How does an antibody grip a surface that mixes opposite charges with exposed backbone? This site on Prp, a ribosomal processing cysteine protease from Bacillota, sets acidic loops beside strands bearing a lysine and an arginine. Burying such polar groups costs them their contact with water.

The target sequence: MTTIIIRKDHEGIYRGFYCMGHAGYAKKRLFGTEPDILCAAISVLVQSTIGSLSQLAGEELKLTQNEETGFIKCDFQDVLQDKSVFLMDSMVFSLQNLSRQYGEQYLQVKIEEV

The starting antibody Fv: VH: QVQLQESGPGLVKPSETLSLTCTVSGFSVSYYKLHWVRQAPGKGLEWLGVIDNTGDTNYNTPFTSRLTISVDTSKNQFSLKLSSVTAADTAVYYCARSLRGAFDHWGQGTLVTVSS VL: EIVLTQSPDFQSVTPKEKVTITCRASQSVGNFLHWYQQKPDQSPKLLIKHAIELVSGIPSRFSGSGSGTDFTLTINSLEAEDAATYYCQQSYGTLWTFGQGTKLEIK

Modelled complex:
Amino acid sequence: MTTIIIRKDHEGIYRGFYCMGHAGYAKKRLFGTEPDILCAAISVLVQSTIGSLSQLAGEELKLTQNEETGFIKCDFQDVLQDKSVFLMDSMVFSLQNLSRQYGEQYLQVKIEEV
Amino acid sequence: QVQLQESGPGLVKPSETLSLTCTVSGFSVSYYKLHWVRQAPGKGLEWLGVIDNTGDTNYNTPFTSRLTISVDTSKNQFSLKLSSVTAADTAVYYCARSLRGAFDHWGQGTLVTVSS
Amino acid sequence: EIVLTQSPDFQSVTPKEKVTITCRASQSVGNFLHWYQQKPDQSPKLLIKHAIELVSGIPSRFSGSGSGTDFTLTINSLEAEDAATYYCQQSYGTLWTFGQGTKLEIK
Repeated sequence: MTTIIIRKDHEGIYRGFYCMGHAGYAKKRLFGTEPDILCAAISVLVQSTIGSLSQLAGEELKLTQNEETGFIKCDFQDVLQDKSVFLMDSMVFSLQNLSRQYGEQYLQVKIEEV
Repeated sequence: QVQLQESGPGLVKPSETLSLTCTVSGFSVSYYKLHWVRQAPGKGLEWLGVIDNTGDTNYNTPFTSRLTISVDTSKNQFSLKLSSVTAADTAVYYCARSLRGAFDHWGQGTLVTVSS
Repeated sequence: EIVLTQSPDFQSVTPKEKVTITCRASQSVGNFLHWYQQKPDQSPKLLIKHAIELVSGIPSRFSGSGSGTDFTLTINSLEAEDAATYYCQQSYGTLWTFGQGTKLEIK
């Protein structure tokens, strides 16, 4: 299971997000290709959004990664401009659609108030 | 209105620690990168370092052993400590905020003189 | 370290003339190059961000151009109040630097 945490403040301003896996449920699903396909889709959405935020929108991002665990954390160093908010809204929308399509036992998208 | 204001002693003895505080209003120190910049009399601007909104710091190379930048989110303040000062550290010290790499707001600056 | 070299170091100019100040980076900084004005006994003031973007409230006689390693600040009809020192600054990567400054005086 993959969990995506979207960090927002009390006013709804994006502060960052992070992605982490769920080791317990992944072991019950040792057979089949759906978890692999879903992991690839999540990875493309997240990495494409990070690339667009930094390279296209010029946002200052702080990335923390652990390749062994698959953990990725993206902290926004400034208040996002409108085009960057749209990119984040797009990523969240797409991830929520994937969660509905494949089930919350495989992908959860949560909003954390910070 | 976004405002930054430096405070601290204007005179520091050689070998002691220079300590300054920047008080911020109109924004939260939690959202932005916060910098110290100095200017020796008659000289150009020198970037000292930054604390980012996660609490991590980057210091200009000559200052890595002497400089500490910290933040106090409860007081909406951030600070500078520069240890083992000499006359070469005499300068006007500015705190500043950056937005996507540009210093869009500056404090008024405070002169610190290092003298026996 | 990315070194920013401004030219000229000093210029004495007549009002209403066009002024050009250059900034050369020792390696590419993309568009992460910004321009500041500093008058005596004052804090620096941001004029141009990201090489070409005029900051709100700055007179339109100021403009910026360039990318990569070569940048220009232009004042297109100098006014007496523009007598100041001008700095470029880069924000590429983790170590930020300023140019040495260009001082403009009025004849």

Residues are numbered sequentially along each chain, not by an antibody scheme. Binder residues are marked heavy or light. All structures and outcomes here are computed predictions, and none comes from an experiment. Each design is built on the running best, initially the starting Fv, and compared with it.

Problem: Heavy Tyr31 hydrogen-bonds to target Asp9 and rests against Arg15 and Val79, while heavy Asn53 hydrogen-bonds to target Gln77 and the Phe76 backbone. Would the antibody bind better or worse after heavy Tyr31Pro and Asn53Ser?

Solution: Far worse, by prediction. No reliable pose emerges. Proline may distort its loop and serine may fall short of asparagine's partners, but the two effects cannot be separated.

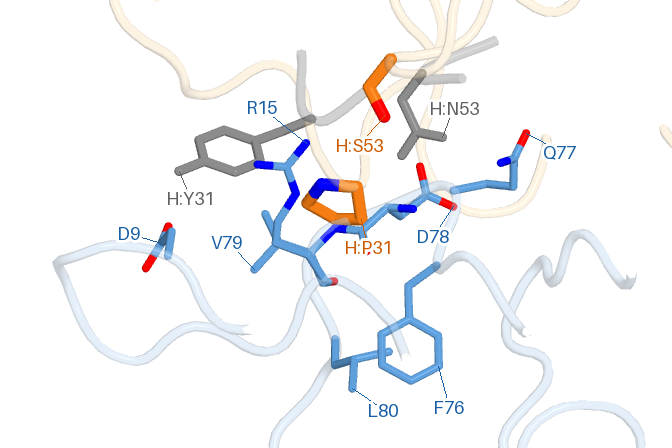
Heavy Tyr31Pro and Asn53Ser are overlaid on the earlier pose, with old side chains gray, new ones orange, and target residues, including Asp9, Arg15, Phe76 and Gln77, blue. Here and below, any dashes link polar atoms that lie close in one sampled model; some don't hold up in repeat predictions, and the text doesn't count them.

Problem: Heavy Asp52 forms a salt bridge with target Lys62 and, like heavy Asn53, lies against target Gln77. How do heavy Asp52Gln and Asn53Arg look for binding?

Solution: Poor; predicted binding deteriorates. The new contacts are uncertain, though removing an acid and adding a long cation plausibly suits neither target Lys62 nor the available space.

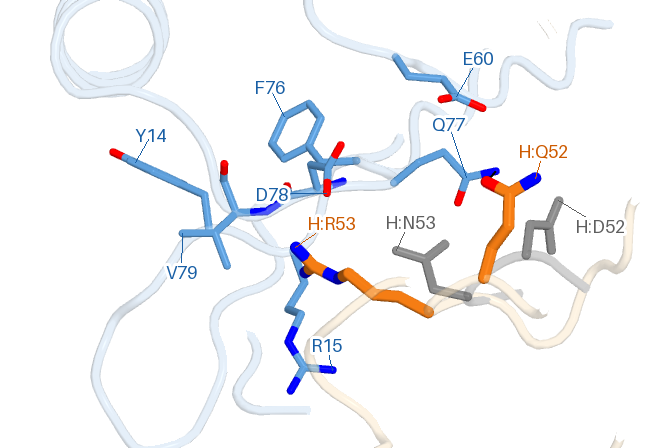
Heavy Asp52Gln and Asn53Arg are shown with target Arg15, Glu60, Phe76 and Gln77.

Problem: Heavy Thr54 hydrogen-bonds to target Lys62 and touches Asp75. Does heavy Thr54Tyr compromise binding?

Solution: Yes, modelled binding is compromised. The complex cannot be placed with confidence. Tyrosine keeps a hydroxyl, but its ring probably carries that group too far out to serve the same purpose.

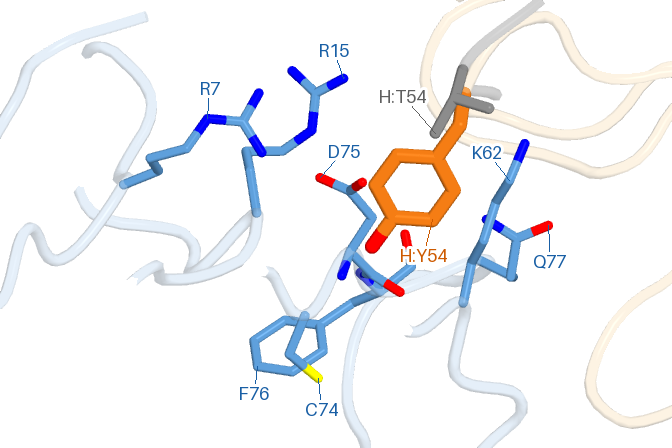
Heavy Thr54Tyr is overlaid on the earlier pose near target Lys62 and Asp75.

Problem: Would binding be better or worse after heavy Asn53Tyr alone, which replaces the amide that bonds to target Phe76 and Gln77?

Solution: Worse, the prediction suggests. There is no dependable pose to inspect, but an aromatic ring may be too bulky so near the target's backbone.

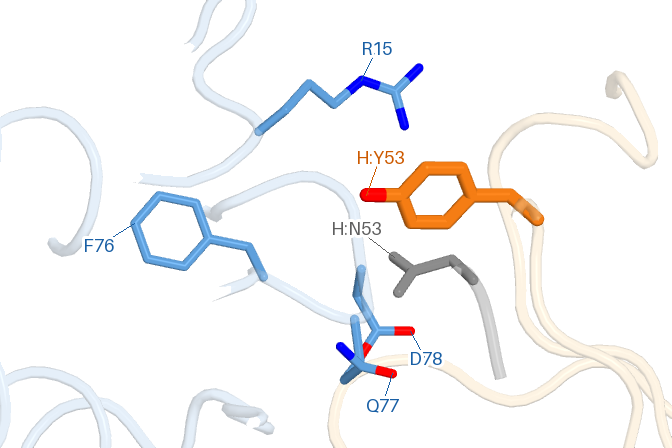
Heavy Asn53Tyr is shown with target Arg15, Phe76, Gln77 and Asp78.

Problem: How does heavy Thr54Ser look, a conservative substitution at the contact with target Lys62 and Asp75?

Solution: Unfavorable; computed binding weakens. The geometry is unresolved. Since serine retains the hydroxyl, threonine's methyl group may matter, either for packing or for orienting that hydroxyl.

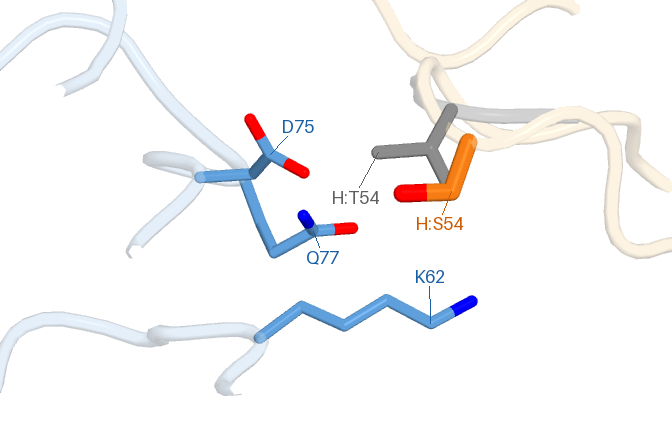
Heavy Thr54Ser appears beside target Lys62, Asp75 and Gln77.

Problem: Heavy Lys33 pairs with target Glu60 and touches Gln77, and heavy Asn53 bonds to target Phe76 and Gln77. Do heavy Lys33Arg and Asn53Thr compromise binding?

Solution: They don't; they greatly strengthen predicted binding, and this design becomes the running best. Heavy Arg33 keeps the salt bridge and also packs against target Glu60. Heavy Thr53 preserves asparagine's hydrogen bonds and adds one from its own backbone to target Gln77. Heavy Asp52 now bonds to that glutamine too, and heavy Arg100 settles against target Asp78. A tighter polar network is the likely reason, though neither substitution can take the credit alone.

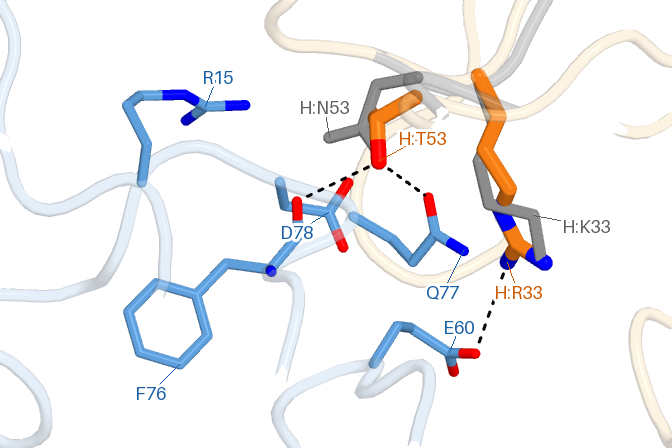
Heavy Lys33Arg and Asn53Thr are shown with target Glu60, Phe76 and Gln77.

Problem: Heavy Ser98 only grazes target Asp78. Would the antibody bind better or worse after heavy Ser98Asn?

Solution: Neither; it is expected to bind similarly. Asparagine makes equally slight contact, which suggests a peripheral position. The running best keeps serine.

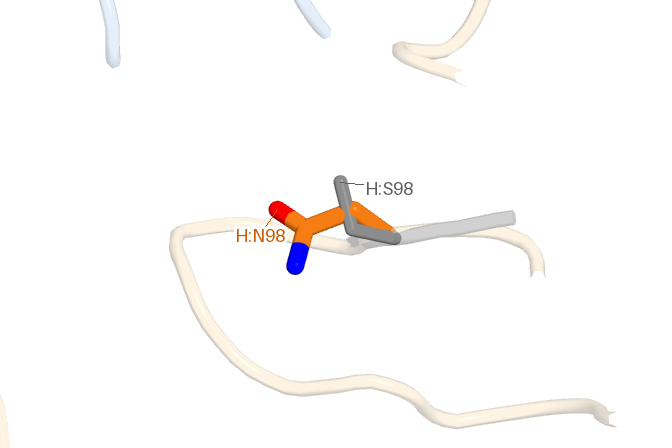
Heavy Ser98Asn is shown, with no target residue near enough to draw.

Problem: Heavy Thr53 hydrogen-bonds to target Gln77 and the Phe76 backbone. How does heavy Thr53Glu look for binding?

Solution: Very poor; predicted binding falls sharply. No trustworthy pose is available. Glutamate is longer and charged, and its side chain cannot donate a hydrogen bond, so it probably fits this network badly.

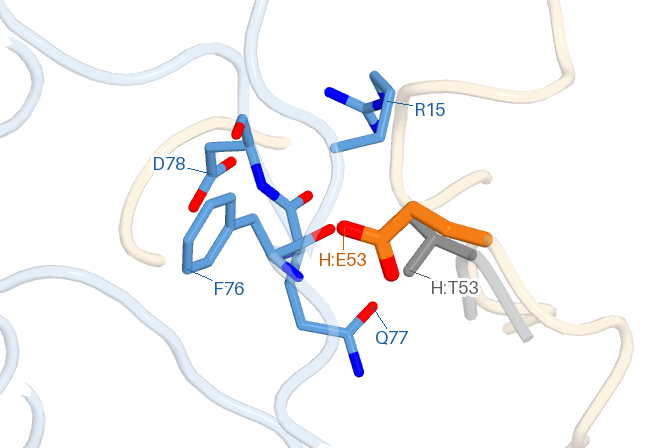
Heavy Thr53Glu is overlaid on the earlier pose beside target Arg15, Phe76, Gln77 and Asp78.

Problem: Heavy Arg33 pairs with target Glu60. Heavy Arg100 pairs with target Glu59, hydrogen-bonds to Asp78 and Val79, and lies against Gln81. Do heavy Arg33Lys and Arg100Met compromise binding?

Solution: Yes, severely, in the prediction. The pose is uncertain. Methionine cannot form a salt bridge, and returning to lysine may give up some packing, so either substitution could contribute.

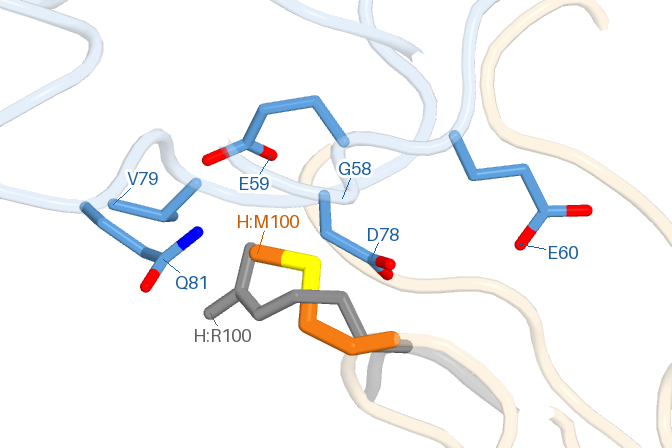
Heavy Arg100Met is shown among target Glu59, Asp78, Val79 and Gln81.

Problem: Heavy Thr54 bonds to target Lys62 and sits against both it and Asp75. Would binding be better or worse after heavy Thr54Trp?

Solution: Worse, as modelled. Tryptophan reaches target Arg7, Arg15 and Asp75 and bonds to the Phe76 backbone, but leaves Lys62. Its neighbors gain some contacts and lose others, including the bond from the heavy Thr53 backbone to target Gln77. The ring's bulk seems to disturb an arrangement that threonine fits well.

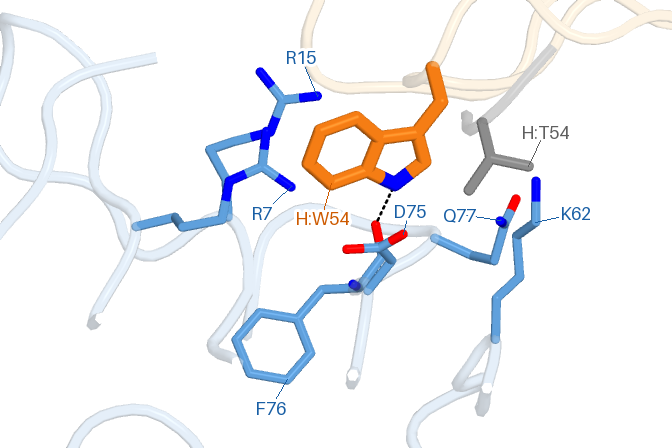
Heavy Thr54Trp is shown with target Arg7, Arg15, Lys62, Asp75 and Phe76.

Problem: Light Phe32 makes only glancing contact with target Glu60. How does light Phe32Lys look for binding?

Solution: Promising: predicted binding improves, and the substitution joins the running best. Lysine forms a salt bridge with target Glu60. A flexible cation presumably complements this acidic loop better than a nonpolar ring does.

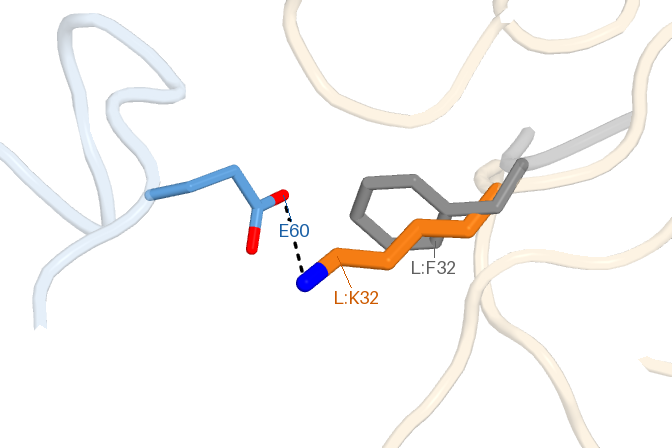
Light Phe32Lys appears beside target Glu60.

Problem: Heavy Asp56 forms a salt bridge with target Lys62. Can you tell whether heavy Asp56Gln compromises binding?

Solution: It does, by prediction. Glutamine still hydrogen-bonds to the lysine, but a neutral partner apparently cannot make up for the lost charge attraction.

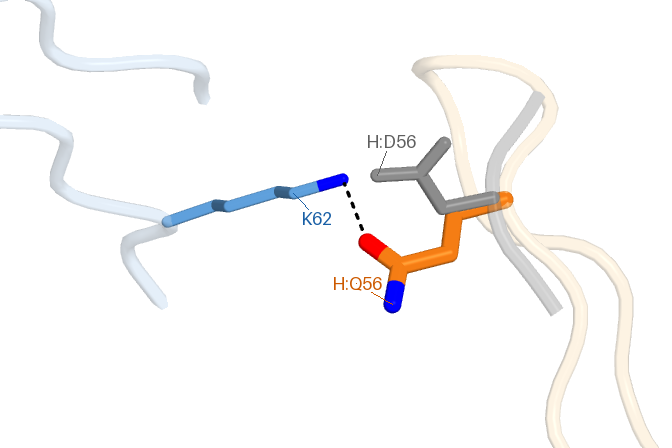
Heavy Asp56Gln appears beside target Lys62.

Problem: Heavy Tyr31 bonds to target Asp9 and now lies against Ile13, Arg15 and Val79. Would the antibody bind better or worse after heavy Tyr31Ser?

Solution: Neither; computed binding is similar, and the running best keeps tyrosine. Serine merely brushes the target, and heavy Arg33 loses its salt bridge with target Glu60. The contacts do not explain why these losses cost so little.

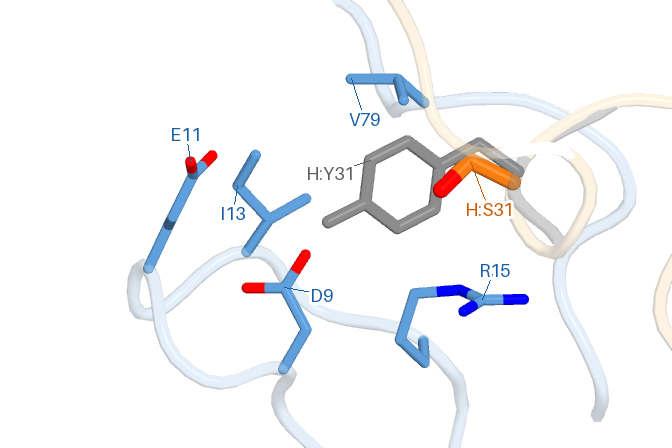
Heavy Tyr31Ser is shown with target Asp9, Ile13, Arg15 and Val79.

Problem: Heavy Tyr32 rests on target Val79, while heavy Arg100 pairs with target Glu59 and contacts Gly58, Asp78, Val79 and Gln81. How do heavy Tyr32Phe and Arg100Ile look for binding?

Solution: Very poor; modelled binding deteriorates greatly. Phenylalanine still touches target Val79. Isoleucine keeps the backbone bond to target Asp78 and the contact with Gln81, but loses the Glu59 salt bridge and the bond to the Val79 backbone. Heavy Asp52 also loses its bond to target Gln77. The missing arginine is the likelier cause, although it is not changed alone.

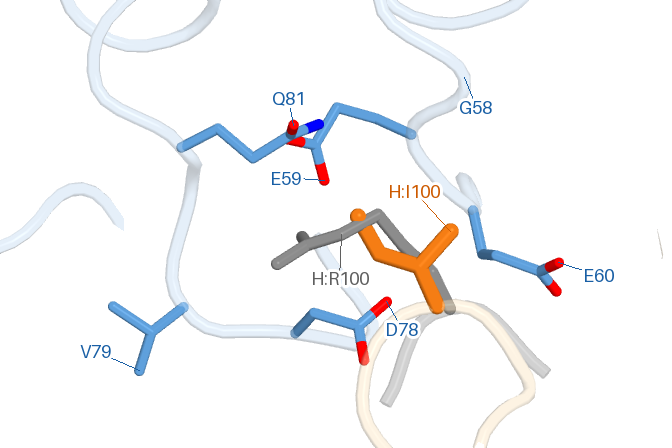
Heavy Arg100Ile is shown among target Gly58, Glu59, Asp78, Val79 and Gln81.

Problem: Does heavy Asp56Lys, which replaces an aspartate paired with target Lys62, compromise binding?

Solution: Yes, predicted binding is far weaker. The new lysine sits close to target Lys62, and heavy Asp52 loses its own salt bridge there as other contacts rearrange. Repulsion would explain why reversing the charge costs more than neutralizing it with glutamine.

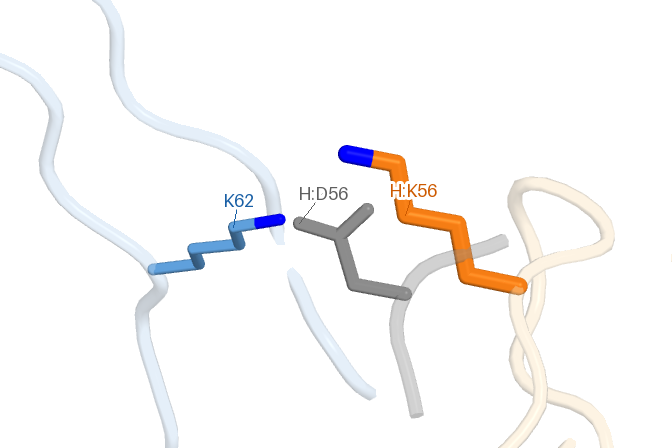
Heavy Asp56Lys appears beside target Lys62.

Problem: Heavy Leu99 lies against target Asp78. Would binding be better or worse after heavy Leu99Thr?

Solution: Better, by prediction, making this design the running best. Threonine hardly reaches target Asp78, and heavy Tyr32 now packs against that residue instead. A smaller, polar side chain may make room for the tyrosine or leave the acid better hydrated.

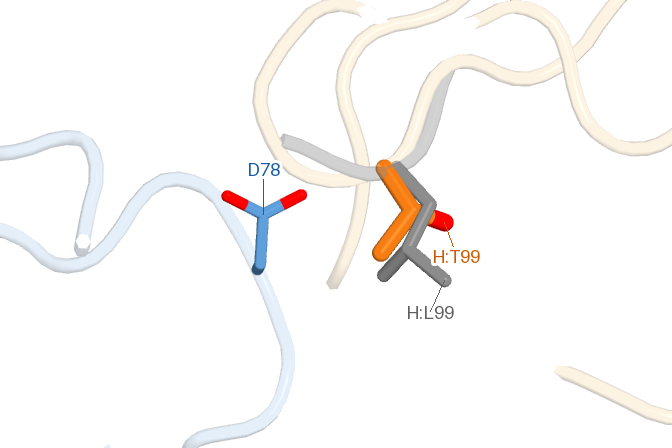
Heavy Leu99Thr appears beside target Asp78.

Problem: Heavy Thr54 contacts target Lys62 and Asp75, whereas light Thr94 has no consistent partner on the target. How do heavy Thr54Asp and light Thr94Asp look for binding?

Solution: Very unfavorable; computed binding drops steeply. Heavy Asp54 gains a salt bridge with target Lys62 but sits near the like-charged Asp75, and heavy Asp52 loses its hold on target Gln77. Light Asp94 still makes no steady contact. Crowding of acids probably outweighs the new pair, though the light substitution may contribute.

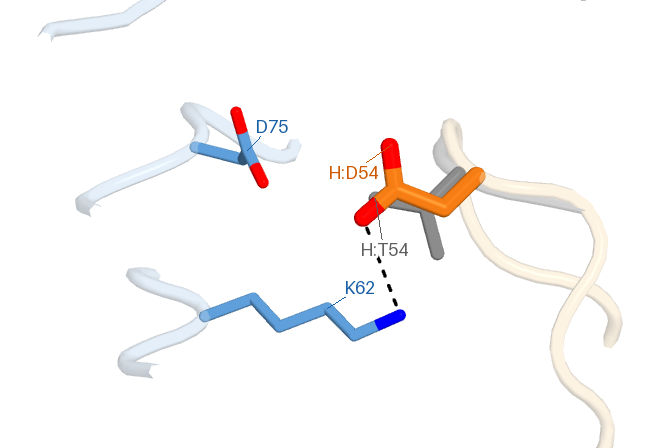
Heavy Thr54Asp is shown with target Lys62 and Asp75.

The best design overall carries heavy Lys33Arg, Asn53Thr and Leu99Thr, together with light Phe32Lys. It is predicted to bind far better than the starting Fv, and its interface is modelled with confidence.

Its sequence: VH: QVQLQESGPGLVKPSETLSLTCTVSGFSVSYYRLHWVRQAPGKGLEWLGVIDTTGDTNYNTPFTSRLTISVDTSKNQFSLKLSSVTAADTAVYYCARSTRGAFDHWGQGTLVTVSS VL: EIVLTQSPDFQSVTPKEKVTITCRASQSVGNKLHWYQQKPDQSPKLLIKHAIELVSGIPSRFSGSGSGTDFTLTINSLEAEDAATYYCQQSYGTLWTFGQGTKLEIK

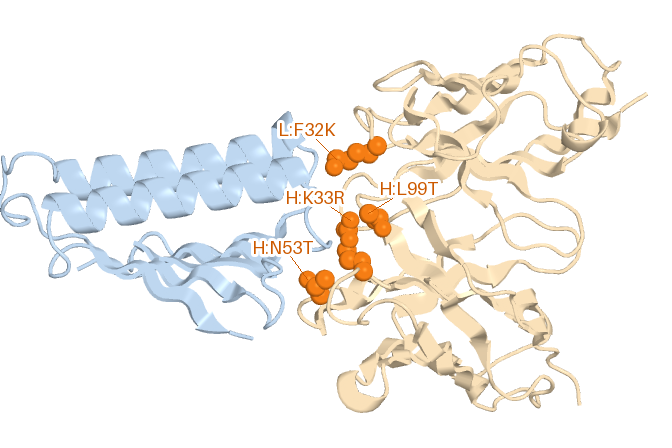
The whole final complex is shown with the target pale blue, the binder pale orange, and side chains that differ from the start as orange spheres.

What, then, does this target want from a binder? The predictions favor charge matched patch by patch. The target's acidic loop takes cations: heavy Arg100 at Glu59, and heavy Arg33 and light Lys32 at Glu60. Target Lys62 takes the acids heavy Asp52 and Asp56. Single substitutions support light Lys32 and heavy Asp56, while the case for the others rests on contacts and paired changes.

Along target Asp75 to Gln77, the predictions favor compact hydrogen-bonding side chains, with threonine at heavy 53 and 54. Threonine is also preferred to leucine at heavy 99, beside target Asp78. Heavy 31 tolerates serine, and heavy 98 tolerates asparagine.

They disfavor bulky or charged residues at heavy 53 and 54, trimming heavy 54 to serine, neutralizing or reversing the charge at heavy 56, and designs with a nonpolar residue in place of heavy Arg100. An added contact seems to help only when the surrounding polar network survives it.